Researcher: The target is a Lachnospiraceae core-binding (CB) domain-containing protein.

Target sequence: MDDLLITDSSVKKLTVNTLFERYMATKNIKERTKKNYIRMWDYRIRNTLGNIRVVDFKTSHVRTFFSALSDEGLAHSTIKGLYGLLNPSFELAVEDGIIRKNPVTGTLGDYGAPAKEKEALILEQ

Starting nanobody, numbered sequentially: QVQLVESGGGLVQAGGSLRLSCAASGFTGPIKALYWYRQAPGKEREWVAAIYFGDPIIEYADSVKGRFTISRDNAKNTVYLQMNSLKPEDTAVYYCYVVSAGTYWGQGTQVTVSA

Modelled complex:
């Protein structure tokens, strides 16, 4: 009886993984490219950030994630690729009225800069 | 090497309290954050709370805000989750999850809240 009334509470249960799947469903790109994005997501995000509810997701989650990847030695370009999946996914959540503000926007700027300069500063220190 | 040991789970009646502990050892780099997750039977694991070790920030999922409190014992490298006003819906295996130069899961501790 109340499944239709619980539709609003199902929005509260939406995870970052499900948001990404919705975002991928909107993209008009080659299937090979879509599969590659899903592989990137599955490797780095699905079992880390992916299980957080969208409504609970904070900028702190992203900054901590990127910081850890940087300490593992991942190149800026790889982190930028992951940002390129996270940021538009959350922009979809804003457009759909699920959240008021995109918690991912600008987080690459906080950690990353043009890859050459930031990679060089890390190595020199 | 890296060890995460959760403790403090158990059976408690609704309205009661429990305090969970996560003792972290064996890390060679700085711990960036410790999160609590939980997984109820037949459900996906969900994030519950976080403590960040840099500028200390503590964050909670909406479902536990006001009832759960994270604290840290710096001397013991142990993080606690104080759970008050427990409800049957809080029944789950609770996991600590550490972010460092990699990510690490504990084995979990069972919390059961009876009506």
């Amino acid at each position: 009886m109340d499944d239709l009334l619980i539709t609003d509470s199902s929005v509260k249960k939406l995870t970052v993984n499900t948001l990404f799947e919705r975002y991928m469903a909107t993209k008009n790109i080659k299937e090979r490219t879509k599969k590659n994005y899903i592989r990137m997501w599955d490797y780095r995000i699905r079992n880390t950030l992916g299980n957080i509810r969208v409504v609970d997701f904070k900028t702190s989650h992203v900054r901590t994630f990127f910081s850890a990847l940087s300490d593992e030695g991942l190149a800026h370009s790889t982190i930028k690729g992951l940002y390129g999946l996270l940021n538009p996914s959350f922009e979809l959540a804003v457009e759909d009225g699920i959240i008021r503000k995109n918690p991912v926007t600008g987080t690459l700027g906080d950690y990353g800069a043009p890859a050459k300069e930031k990679e060089a500063l890390i190595l020199e220190q | 090497q890296v060890q995460l040991v959760e403790s403090g789970g158990g059976l408690v009646q609704a309205g009661g309290s429990l305090r969970l502990s996560c003792a972290a050892s064996g890390f060679t780099g700085p711990i960036k954050a410790l999160y609590w997750y939980r997984q109820a039977p037949g459900k996906e694991r969900e994030w519950v709370a976080a403590i960040y070790f840099g500028d200390p920030i503590i964050e909670y999922a909406d479902s536990v805000k006001g009832r759960f409190t994270i604290s840290r014992d710096n001397a013991k490298n142990t993080v606690y989750l104080q759970m008050n006003s427990l409800k049957p819906e809080d029944t789950a295996v609770y996991y600590c999850y550490v972010v460092s130069a990699g990510t690490y899961w504990g084995q979990g501790t069972q919390v059961t809240v009876s009506a």

Modeller: All structures and outcomes here are computed, with none measured in an assay.

Researcher: Should V99W, in CDR3, be avoided?

Modeller: Yes, predicted binding drops sharply. Val99 packs against the target's Thr64, whereas the mutant has no reliable placement. Tryptophan may be too bulky for that space.

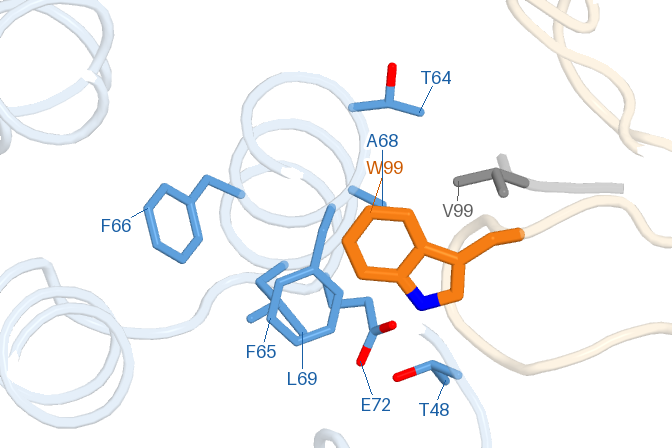
V99W overlaid on the reference pose near target Thr64 and Ala68, with the old side chain gray, the new orange and target residues blue. These views use one predicted model apiece and draw its polar contacts as dashes; a bond that most other predictions lack is treated as absent in the text.

Researcher: How would binding shift with K32Y/Y52R, in CDR1 and CDR2?

Modeller: It is predicted to weaken greatly. Lys32 hydrogen-bonds to target Ser67 and forms a salt bridge with Asp71, while Tyr52 rests on target Ser60 and Thr64. The mutant finds no dependable pose. Losing either the charge pair or the ring could be responsible.

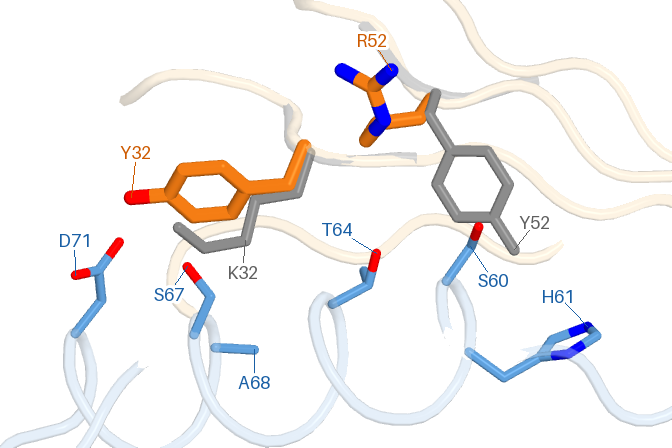
K32Y/Y52R on the reference pose, with target Ser60, Thr64, Ser67 and Asp71.

Researcher: Is binding gained or reduced with F53Y, in CDR2?

Modeller: Neither; the prediction is about unchanged. Neither ring makes lasting contact with the target, so the added hydroxyl apparently has no partner.

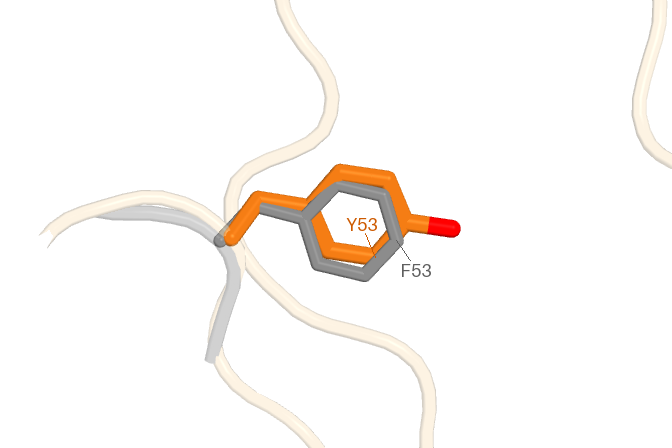
F53Y, with no target residue close enough to draw.

Researcher: With Y52I/E59I, both in CDR2, does the binder become less sticky?

Modeller: Yes, it is predicted to be far less sticky, with no convincing pose. Glu59 normally lies against target Lys58 and hydrogen-bonds to Ser60. Isoleucine offers neither that polar group nor Tyr52's flat ring, and either loss might matter.

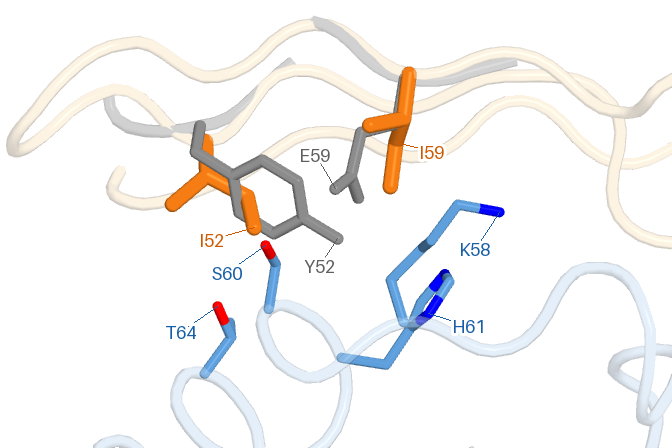
Y52I/E59I on the reference pose, with target Lys58, Ser60 and Thr64.

Researcher: What is your best estimate: does Y35F/Y52V strengthen, weaken or preserve binding?

Modeller: Weakens it greatly, by this estimate. Tyr35, in CDR1, packs against target His61, next to Tyr52's patch. The mutant cannot be placed reliably. Phenylalanine loses only a hydroxyl and valine a whole ring, but their effects cannot be separated.

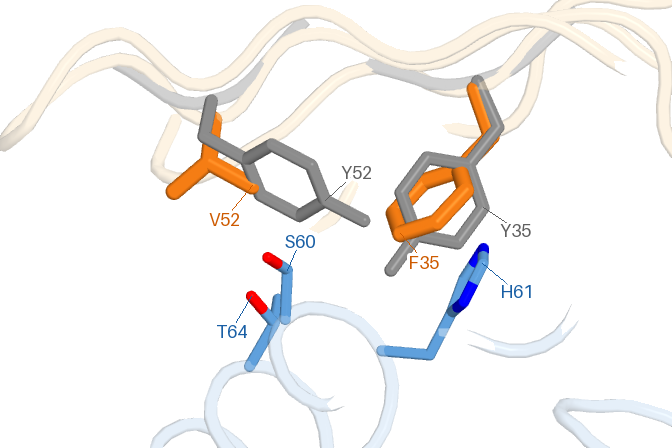
Y35F/Y52V on the reference pose, with target Ser60, His61 and Thr64.

Researcher: Should P30R/S100G, in CDR1 and CDR3, be avoided?

Modeller: No, it boosts predicted binding and becomes the reference. Position 30 has no persistent contact before or after, and position 100 still only grazes target Ala68, so contacts don't explain the gain. Added positive charge or loop flexibility might contribute.

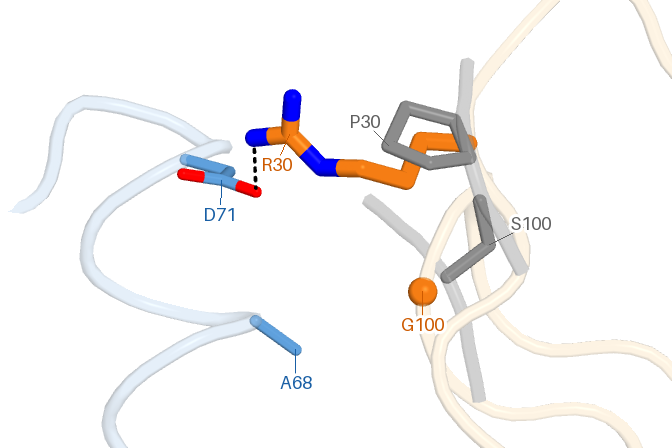
P30R/S100G near target Ala68 and Asp71.

Researcher: How would binding shift with Y52N/Y97F?

Modeller: It is expected to weaken greatly, and no trustworthy pose emerges. Tyr97, in CDR3, packs against target Thr48. It loses its hydroxyl, while small, polar Asn52 probably covers less of target Ser60 and Thr64 than tyrosine does. Either could contribute.

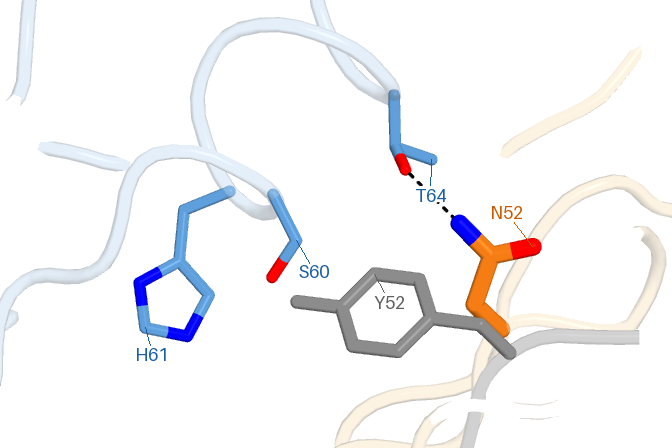
Y52N near target Ser60, His61 and Thr64.

Researcher: Is binding gained or reduced with T103Q, in CDR3?

Modeller: Gained, in the prediction, and the reference now carries it. Thr103 has no regular contact, but glutamine brushes target Leu69 and Glu72, and framework Tyr37 gains packing against target Thr48. The longer polar side chain plausibly reaches a surface that threonine cannot.

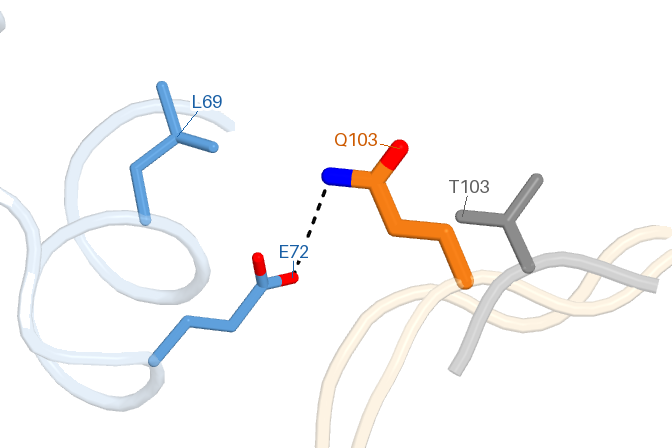
T103Q with target Leu69 and Glu72.

Researcher: With G29D/Y52F, does the binder become less sticky?

Modeller: Yes, less sticky in the model. Position 29, in CDR1, makes no stable contact either way. Phe52 keeps target Ser60 and Thr64 and adds His61, but Tyr35 loses His61, Glu59 loses its bond to Ser60, and Val99 moves from target Thr64 to Ala68. That rearrangement or the new negative charge could account for the decline.

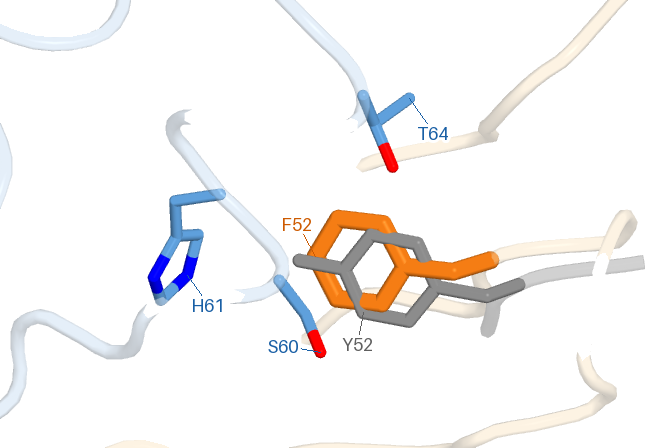
Y52F with target Ser60, His61 and Thr64.

Researcher: Would you estimate that R30Y strengthens, weakens or preserves binding?

Modeller: Weakens it, by this estimate. Neither residue holds a contact, so the cause is uncertain. Acidic target residues, including Asp71 and Glu119, lie nearby and may favor a positive charge at a distance.

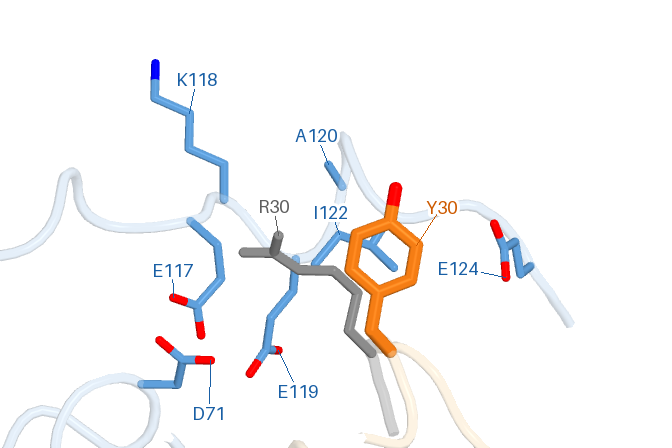
R30Y near target Asp71, Glu117, Glu119 and Glu124.

Researcher: Should Y35R/Y97N be avoided?

Modeller: Yes, predicted binding falls steeply, leaving no credible pose. The two tyrosines pack against target His61 and Thr48, respectively. A flexible cation and a short amide probably replace those flat surfaces poorly, though their shares of the loss are unknown.

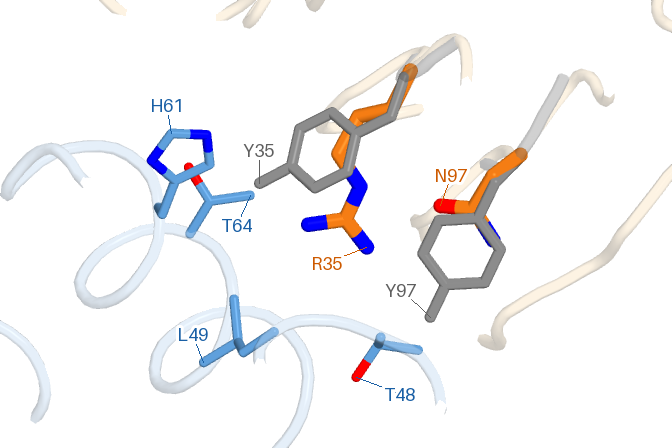
Y35R/Y97N on the reference pose, with target Thr48 and His61.

Researcher: How would binding shift with K32N/Y52L?

Modeller: The prediction is much weaker binding. Asn32 keeps target Ala68 but loses Ser67, and its salt bridge to Asp71 becomes a hydrogen bond. Leu52 still touches target Ser60 and Thr64, while Val99 loses Thr64. The binder's Arg30 now pairs with Asp71, apparently without making up the difference.

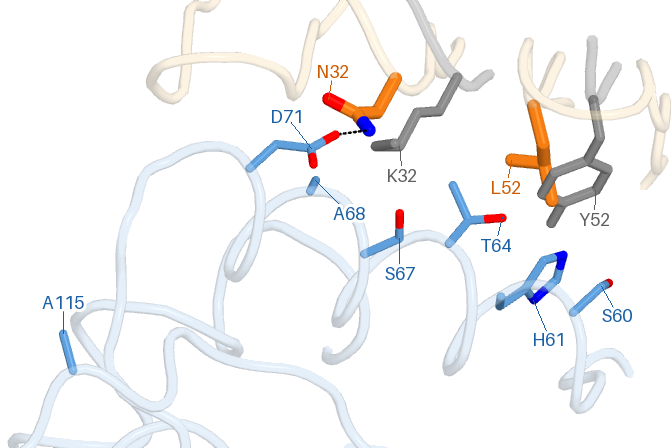
K32N/Y52L with target Ser60, Thr64, Ser67, Ala68 and Asp71.

Researcher: Is binding gained or reduced with R30K?

Modeller: Neither; predicted binding is about level, so Arg30 stays. Lysine likewise forms no lasting contact. Given the tyrosine result, this suggests that positive charge matters more here than the exact side chain.

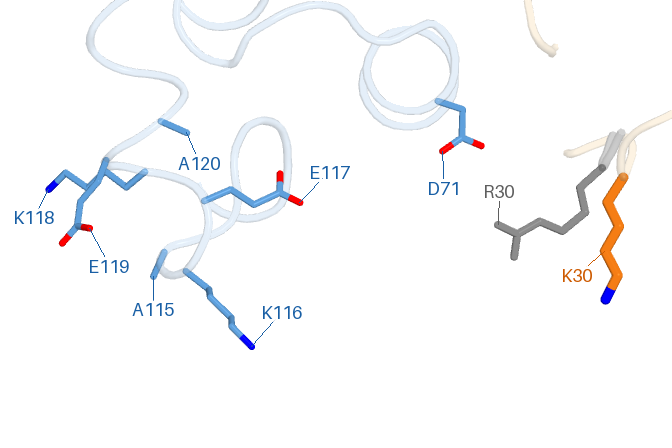
R30K near target Asp71, Glu117 and Glu119.

Researcher: With G29N/Y35H, does the binder become less sticky?

Modeller: Yes, it is modelled as less sticky. His35 only skims target His61, and Glu59's bond to target Ser60 disappears. The smaller ring may fill the space less well. Position 29 remains without steady contact, but losing glycine's flexibility could also matter.

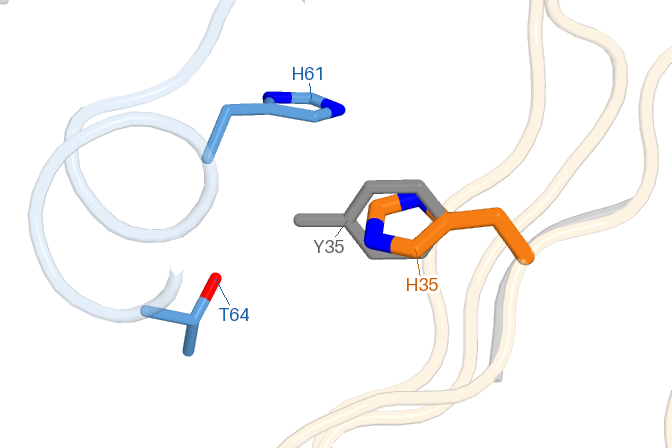
Y35H with target His61 and Thr64.

Researcher: By your estimate, does Y52W/I57R, in CDR2, strengthen, weaken or preserve binding?

Modeller: Strengthens it, by this estimate, making it the reference. Trp52 keeps tyrosine's packing against target Ser60 and Thr64, adds His61, and hydrogen-bonds to Thr64 and the Ser60 backbone. Arg57 lightly touches Ser60, where isoleucine had no steady contact, and Glu59's bond to Ser60 is lost. The broad indole, with its NH donor, plausibly suits this polar helix face, but neither mutation is tested alone.

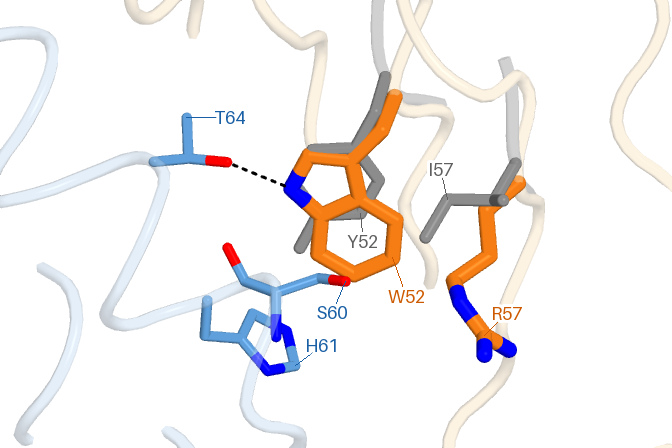
Y52W/I57R with target Ser60, His61 and Thr64.

Researcher: Should Y35A/R57S be avoided?

Modeller: Yes, predicted binding drops heavily. Ala35 loses target His61, Ser57 hydrogen-bonds to it instead, and the binder shifts. New contacts form with target Asn47, Asn51 and Ile52, but Tyr37's packing on target Thr48, Lys32's on target Thr64 and framework Glu46's salt bridge with target Arg53 all go. Tyr35's ring may help hold the original orientation, although Arg57 changes too.

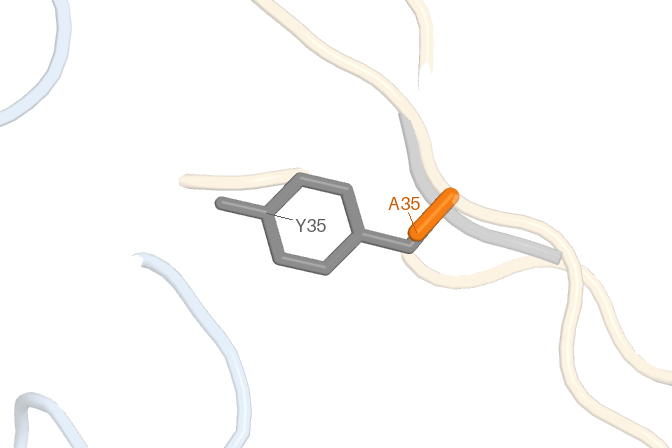
Y35A, with the reference binder laid onto the mutant's pose and no target residue close enough to draw.

Researcher: How would binding shift with Y35F/W52R?

Modeller: It is predicted to weaken drastically, with no reliable placement. Phe35 keeps a ring that could meet target His61, but arginine replaces Trp52's broad surface and adds a charge that target Arg63 might repel. Tyr35's missing hydroxyl could also contribute.

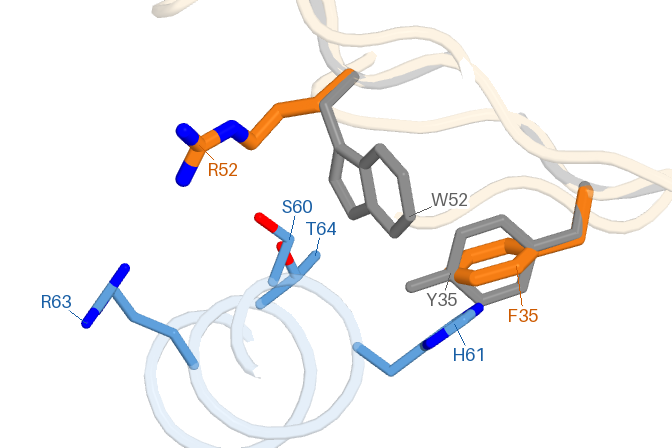
Y35F/W52R on the reference pose, with target Ser60, His61, Arg63 and Thr64.

Researcher: Which design comes out best overall?

Modeller: The one carrying P30R/Y52W/I57R/S100G/T103Q. Its predicted binding is far better than the starting design's, and its interface is modelled with confidence.

Its sequence is: QVQLVESGGGLVQAGGSLRLSCAASGFTGRIKALYWYRQAPGKEREWVAAIWFGDPRIEYADSVKGRFTISRDNAKNTVYLQMNSLKPEDTAVYYCYVVGAGQYWGQGTQVTVSA

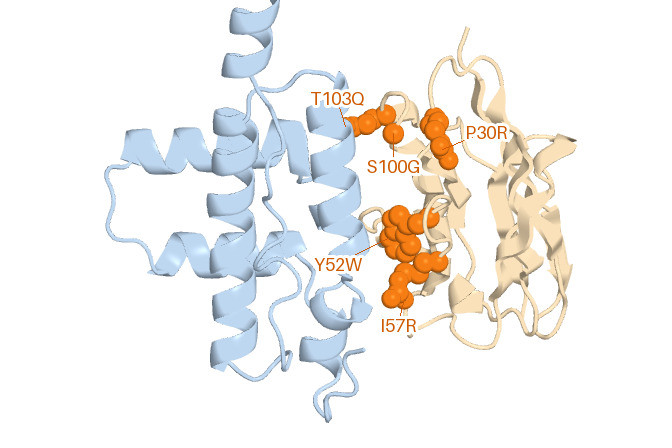
The final complex, with the target pale blue, the binder pale orange and side chains that differ from the start as orange spheres.

Researcher: What does this target want from a binder?

Modeller: The predictions favor aromatic side chains against the target's helix around Ser60, His61 and Thr64: Tyr35, and tryptophan at 52, here accompanied by Arg57. They favor keeping compact Val99 beside target Thr64, and Lys32 for target Ser67 and Asp71. Glutamine suits position 103, hydrogen-bonding to target Glu72 in the final model. Position 30 appears to prefer a positive charge, and Gly100 is retained without a separate test.

Around these, the binder's Tyr37 and Tyr97 meet target Thr48, Glu46 pairs with target Arg53, Trp47 covers target Ile52, Asp56 and His61, and Glu59 lies against target Lys58.

The predictions disfavor tryptophan at 99 and tyrosine at 30. Every mutant that replaces Lys32, Tyr35 or Tyr97, or puts a non-aromatic residue at 52, also fares worse. Those mutations all come in pairs, so the case against each one is less certain.